Client: Which surface of the target, a eukaryotic dynein light chain, does this 82-residue minibinder cover?

Target: MPGQNEKEVVPSKDQQVDAQVKSADMSDEMQQEAIEIAQEAMLKFNIEKDIAQHIKKTFDDRKGPTWHCIVGRNFGSFVTHETKHFIYFYLGHCAILLFKTQ

Starting binder: SLVREIRRLLDRLSPSNLKSTLKEIRRLLLENGVSNIFVISLGLEEDEIDDSKIASVTSIVIEDKSGKVYVTITWRFKPPNQ

Predicted complex (target, then binder):
Amino acid sequence: MPGQNEKEVVPSKDQQVDAQVKSADMSDEMQQEAIEIAQEAMLKFNIEKDIAQHIKKTFDDRKGPTWHCIVGRNFGSFVTHETKHFIYFYLGHCAILLFKTQ
Amino acid sequence: SLVREIRRLLDRLSPSNLKSTLKEIRRLLLENGVSNIFVISLGLEEDEIDDSKIASVTSIVIEDKSGKVYVTITWRFKPPNQ
């Protein structure tokens, strides 16, 4: 894990979780949007599959299909993705992979 | 065709042949000009993947209207204790 620059201030009352971007081919604005939508999903849902579905559907609706999202702690993946449409990040203990194909 | 060759490999994909299948798929993709490839393996290099540690594998191959091919393979690791 890199140093302290990957951690943000987290309000303790709102159940927010820290985001750590591990790898991205994505604009800074879209990366921030991905993190915010994932934080929202984790407040609404407790099951990894439901979290992933929320993120995917929100991105499909806002950015057009076809997005794929994987949420979990113990997976690997080999992906090809559309240029500038890939992010892999952690929120707390969950890894989140979000990318577009098409 | 590239998509047909990849489907052949994915039809036979299992935890027991994950590592070798990934190597062959990467080779096919690179030979056909697909370079936006990313691999996540919990700190392991691709050639360090141990098939005996893999619990399950899922995969999809997509060809878009322009003929561009996308591959996604996801695997879950076995729990650390049996």

Consultant: It covers the target strand from F75 to T80 and its surroundings. The binder's first and third strands form backbone hydrogen bonds with that stretch, while its second helix lies over target F78. Every structure and effect on binding here comes from computation rather than measurement.

Client: What happens with F to Y at position 38 and I to F at position 40 of the binder?

Consultant: Computed binding hardly changes. In the first strand, Y38 keeps the contacts with target S23, V79 and F86. The larger F40 adds packing against target F75, G76 and S77, without net benefit for the pair. The parent sequence, meaning the best so far, stays.

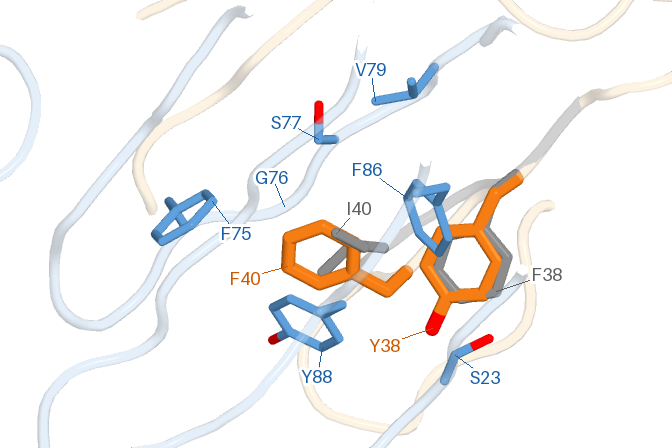
F to Y at position 38 and I to F at position 40 near target F86 and Y88, with old side chains gray, new ones orange and target residues blue. These views use one predicted model apiece and draw its polar contacts as dashes; the description keeps to bonds found in a majority of the models.

Client: And N to L at position 36 with Y to R at position 70?

Consultant: This variant is predicted to weaken binding and is dropped. Loop residue 36 loses its hydrogen bond to target T83. In the third strand, binder Y70 rests against target H81, T101 and Q102 and bonds to the Q102 backbone, whereas arginine only grazes target T80. Either loss could matter.

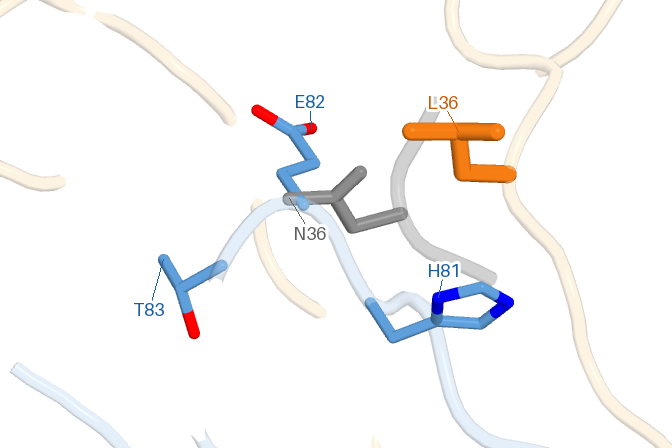
N to L at position 36, beside target H81 and T83.

Client: How about Y to L at position 70 and F to W at position 77?

Consultant: Computed binding goes down sharply, so neither is kept. The original rings sit at opposite ends of the third strand, with binder F77 against target N74 and F75. The variant cannot be placed reliably, leaving no new contacts to explain the drop.

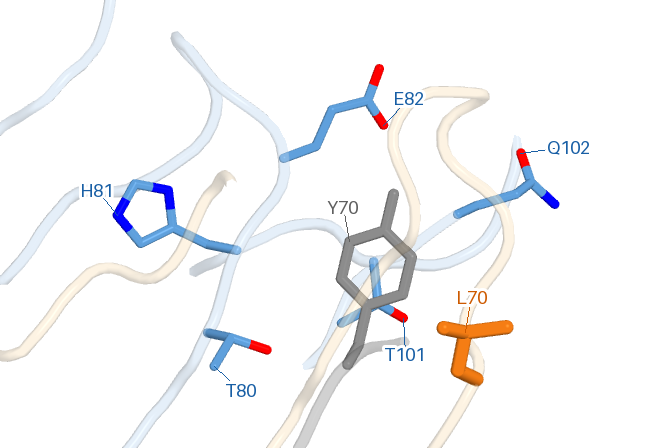
Y to L at position 70, overlaid on the parent pose near target H81, T101 and Q102.

Client: Y to G at position 70 with V to L at position 71?

Consultant: Together they are predicted to diminish binding. Binder L71 keeps the backbone bonds to target T80 and adds contact with F78, but glycine only brushes target T80 and T101. Losing the tyrosine probably outweighs the added packing, and the parent sequence stands.

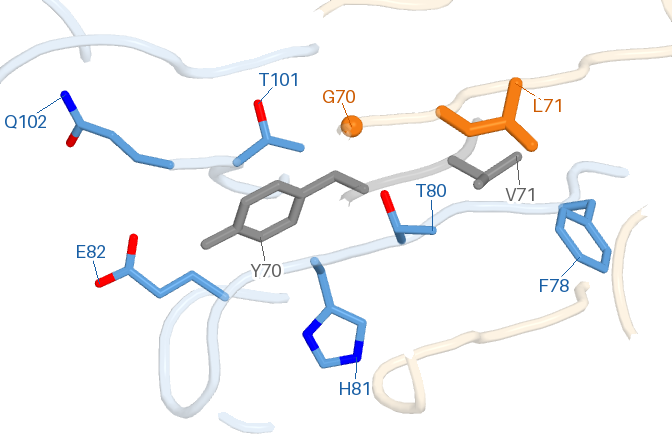
Y to G at position 70 and V to L at position 71, with target F78, T80 and T101.

Client: What of L to I at position 29 plus Y to L at position 70?

Consultant: The pair is predicted to weaken binding greatly and is set aside. In the parent sequence, helix residue L29 touches target F78. Leucine at 70 cannot supply tyrosine's side-chain hydrogen bond, but without a dependable binding arrangement the cause remains uncertain.

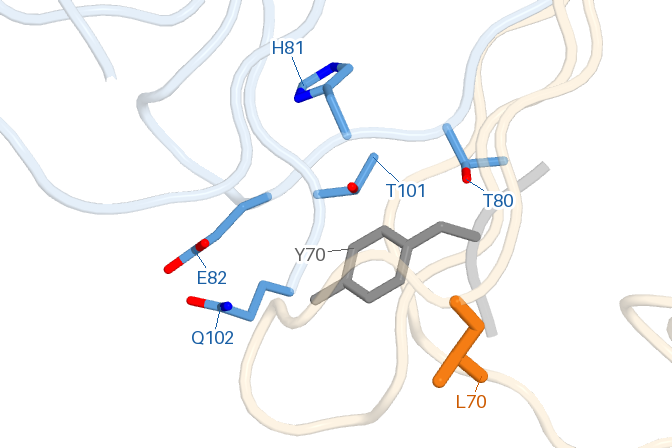
Y to L at position 70, superimposed on the parent pose beside target T101 and Q102.

Client: What does T to I at position 74 do alone?

Consultant: It is predicted to strengthen binding, and I74 enters the parent sequence. This third-strand threonine touches target I70 and F75 and hydrogen-bonds to S77; isoleucine lies against target I70 and S77. It may fit that spot better, though the contacts do not fully explain the gain: binder I40 also loses target L97, and binder I73 loses a bond to target S77.

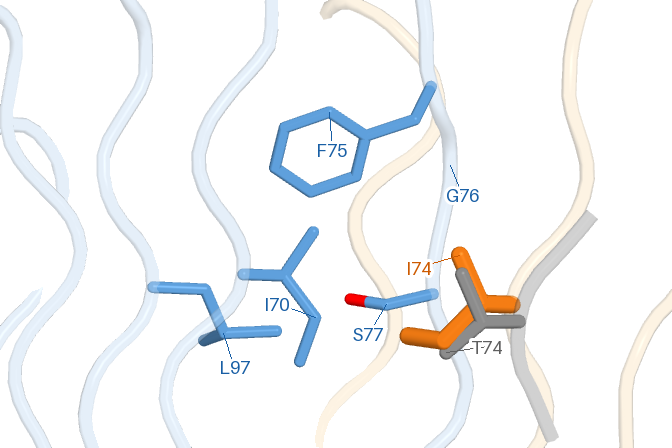
T to I at position 74, among target I70, F75 and S77.

Client: Then L to N at position 22 and F to L at position 38?

Consultant: Computed binding goes down, and neither carries forward. Helix residue 22 still meets target F78, though a polar amide probably suits that ring less well. Binder L38 retains target F86 but trades packing with S23 for V79. The two effects cannot be separated.

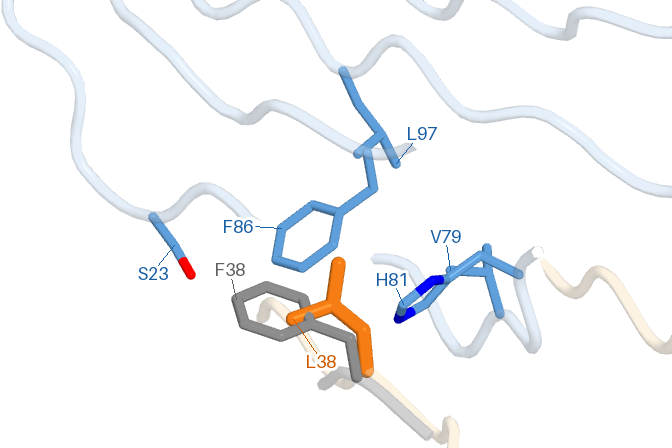
F to L at position 38, near target S23, V79 and F86.

Client: E to V at position 46 with Y to H at position 70?

Consultant: That is predicted to diminish binding, so the parent sequence holds. Loop position 46 has no stable target contact in either form. Histidine still meets target T101 and Q102 but lacks the bond to the Q102 backbone, suggesting that the reach of tyrosine's hydroxyl matters. Binder T72 also loses target F99.

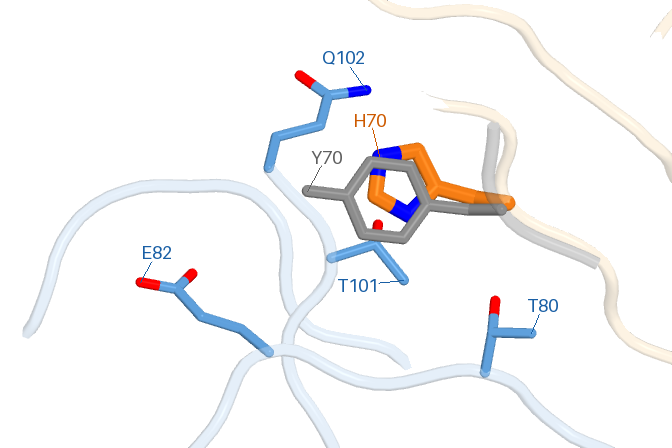
Y to H at position 70, next to target T101 and Q102.

Client: How do L to I at position 22 and I to L at position 73 fare?

Consultant: Predicted binding stays about level, and they are not adopted. Both positions still touch target F78, and residue 73 keeps its backbone pairing there. These similar hydrophobic side chains seem to serve equally well.

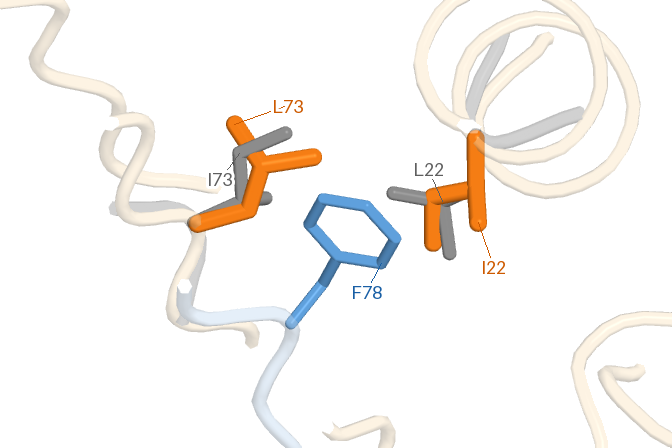
L to I at position 22 and I to L at position 73, around target F78.

Client: And N to D at position 36 with F to H at position 38?

Consultant: This pair is predicted to boost binding, and both join the parent sequence. Binder D36 keeps its backbone bond to target H81 and gains packing and a hydrogen bond with T83, despite the like charge of target D25 nearby. Binder H38 gives up packing with target S23, retains F86 and hydrogen-bonds to H81. Better polar pairing is a plausible reason, though neither substitution can take sole credit.

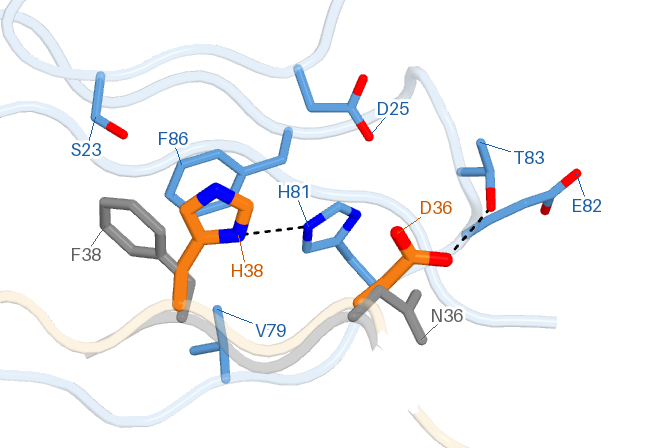
N to D at position 36 and F to H at position 38, with target D25, H81, T83 and F86.

Client: What about H to S at position 38 and I to N at position 74?

Consultant: Computed binding is essentially unchanged, as is the parent sequence. Serine preserves the bond to target H81 and contact with F86. Asparagine replaces packing against target I70 and S77 with a hydrogen bond to S77, which may compensate.

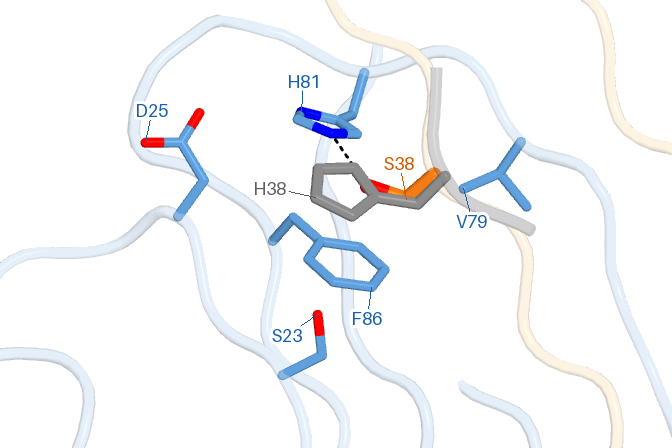
H to S at position 38, beside target H81 and F86.

Client: L to F at position 22 and R to K at position 26?

Consultant: They make little difference to predicted binding and are left out. Both helix positions still lie against target F78, presumably because one remains hydrophobic and the other keeps a long aliphatic stem.

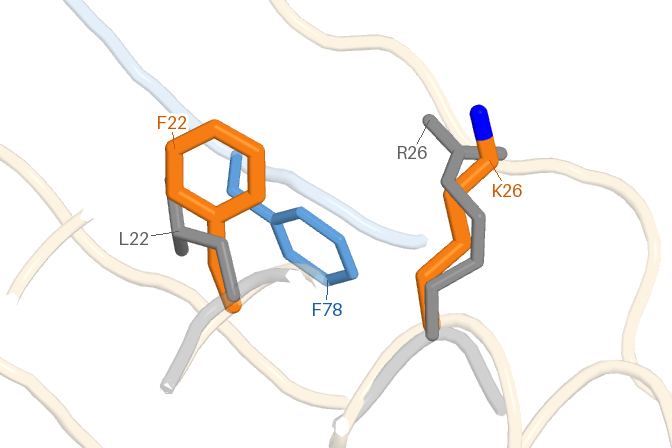
L to F at position 22 and R to K at position 26, by target F78.

Client: What follows from I to V at position 74 with R to E at position 76?

Consultant: Computed binding goes down steeply, and the variant is discarded. The binder shifts, with V74 meeting target L97 instead of I70. Binder R76 rests on target F75, whereas glutamate only skims N74, F75 and Y88. Binder Y70 also loses its bond to target Q102. The shorter, oppositely charged glutamate may unsettle the strand, but valine could contribute too.

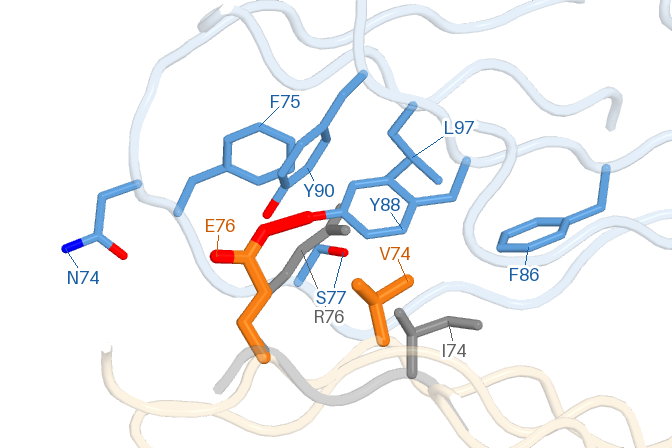
I to V at position 74 and R to E at position 76 near target F75 and L97, with the old binder laid onto the new pose.

Client: And I to L at position 37 with F to N at position 77?

Consultant: No appreciable change in binding is predicted, so neither is retained. First-strand L37 touches target T80 as well as F78. Binder N77 loses the ring's packing against target N74 and F75 but preserves the backbone bond to N74. Gain and loss may cancel.

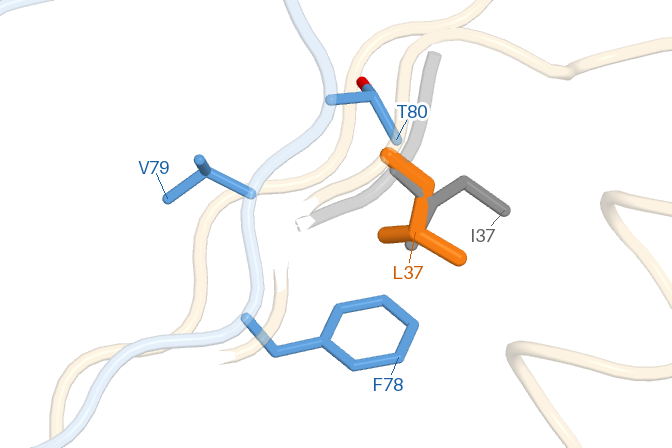
I to L at position 37, alongside target F78 and T80.

Client: How about T to I at position 72 and F to Y at position 77?

Consultant: Computed binding goes up, and the parent sequence takes both. Binder I72 reaches target H68 in addition to F99, while Y77 keeps phenylalanine's contacts with target N74 and F75. Elsewhere, binder I40 regains target L97 and binder R76 leaves target F75. Extra nonpolar packing at 72 may help, but its effect is not isolated.

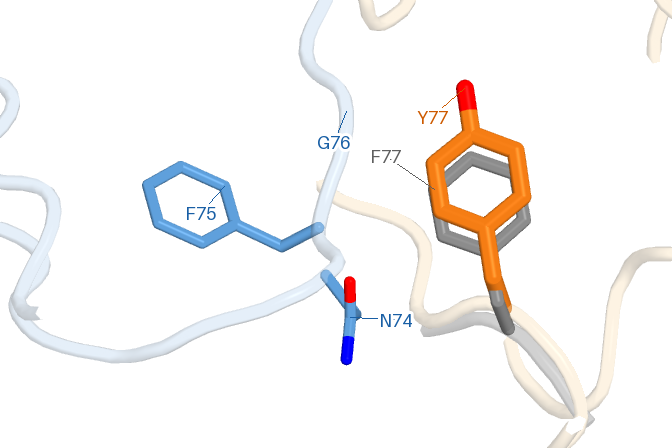
F to Y at position 77, by target N74 and F75.

Client: H to L at position 38 with Y to T at position 70?

Consultant: These are predicted to diminish binding severely, and neither is kept. Leucine touches target V79 and F86 but cannot form the hydrogen bonds that histidine now makes to target S23 and H81. Threonine touches target T101 alone, losing H81 and Q102. Both losses plausibly contribute.

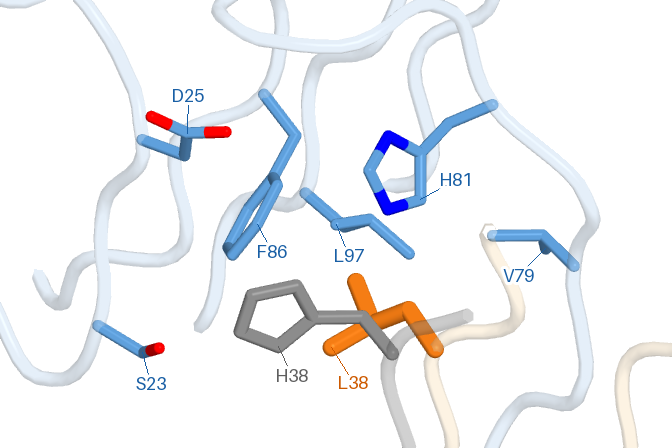
H to L at position 38, among target S23, V79, H81 and F86.

Client: Which design is best overall?

Consultant: The one carrying D36, H38, I72, I74 and Y77. Its predicted binding is far stronger than the starting binder's, and its interface is modelled with confidence.

Final binder: SLVREIRRLLDRLSPSNLKSTLKEIRRLLLENGVSDIHVISLGLEEDEIDDSKIASVTSIVIEDKSGKVYVIIIWRYKPPNQ

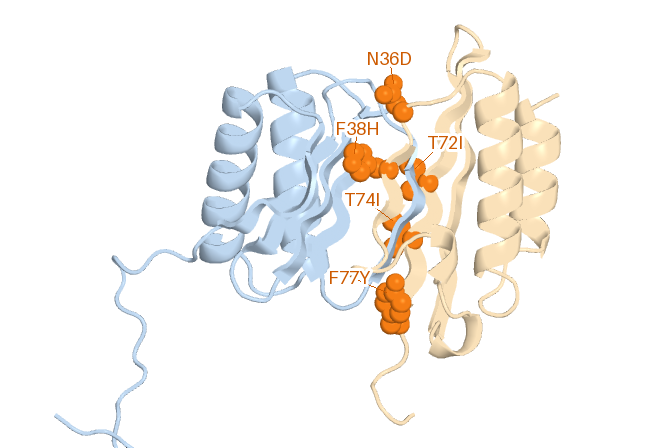
The whole final complex, with the target pale blue, the binder pale orange and side chains that differ from the start as orange spheres.

Client: So what does this target want from a binder?

Consultant: The predictions favor two strands pairing with the target backbone, and a cluster around target F78 that includes binder positions 22, 25, 26, 29, 37, 39, 73 and 75. Several of these accept chemically similar replacements.

They favor tyrosine at binder position 70, its ring against target T101 and its hydroxyl reaching the Q102 backbone. Every variant replacing it fares worse, although each carries a second substitution. Hydrogen-bonding side chains at binder 36 and 38 suit target T83 and H81, and isoleucine at 72 does well together with tyrosine at 77. Isoleucine at 74 is the only gain shown alone, though asparagine is tolerated there alongside serine at 38.

The predictions argue against losing binder Y70 and, on paired evidence, against leucine at 38 or valine at 74 combined with glutamate at 76.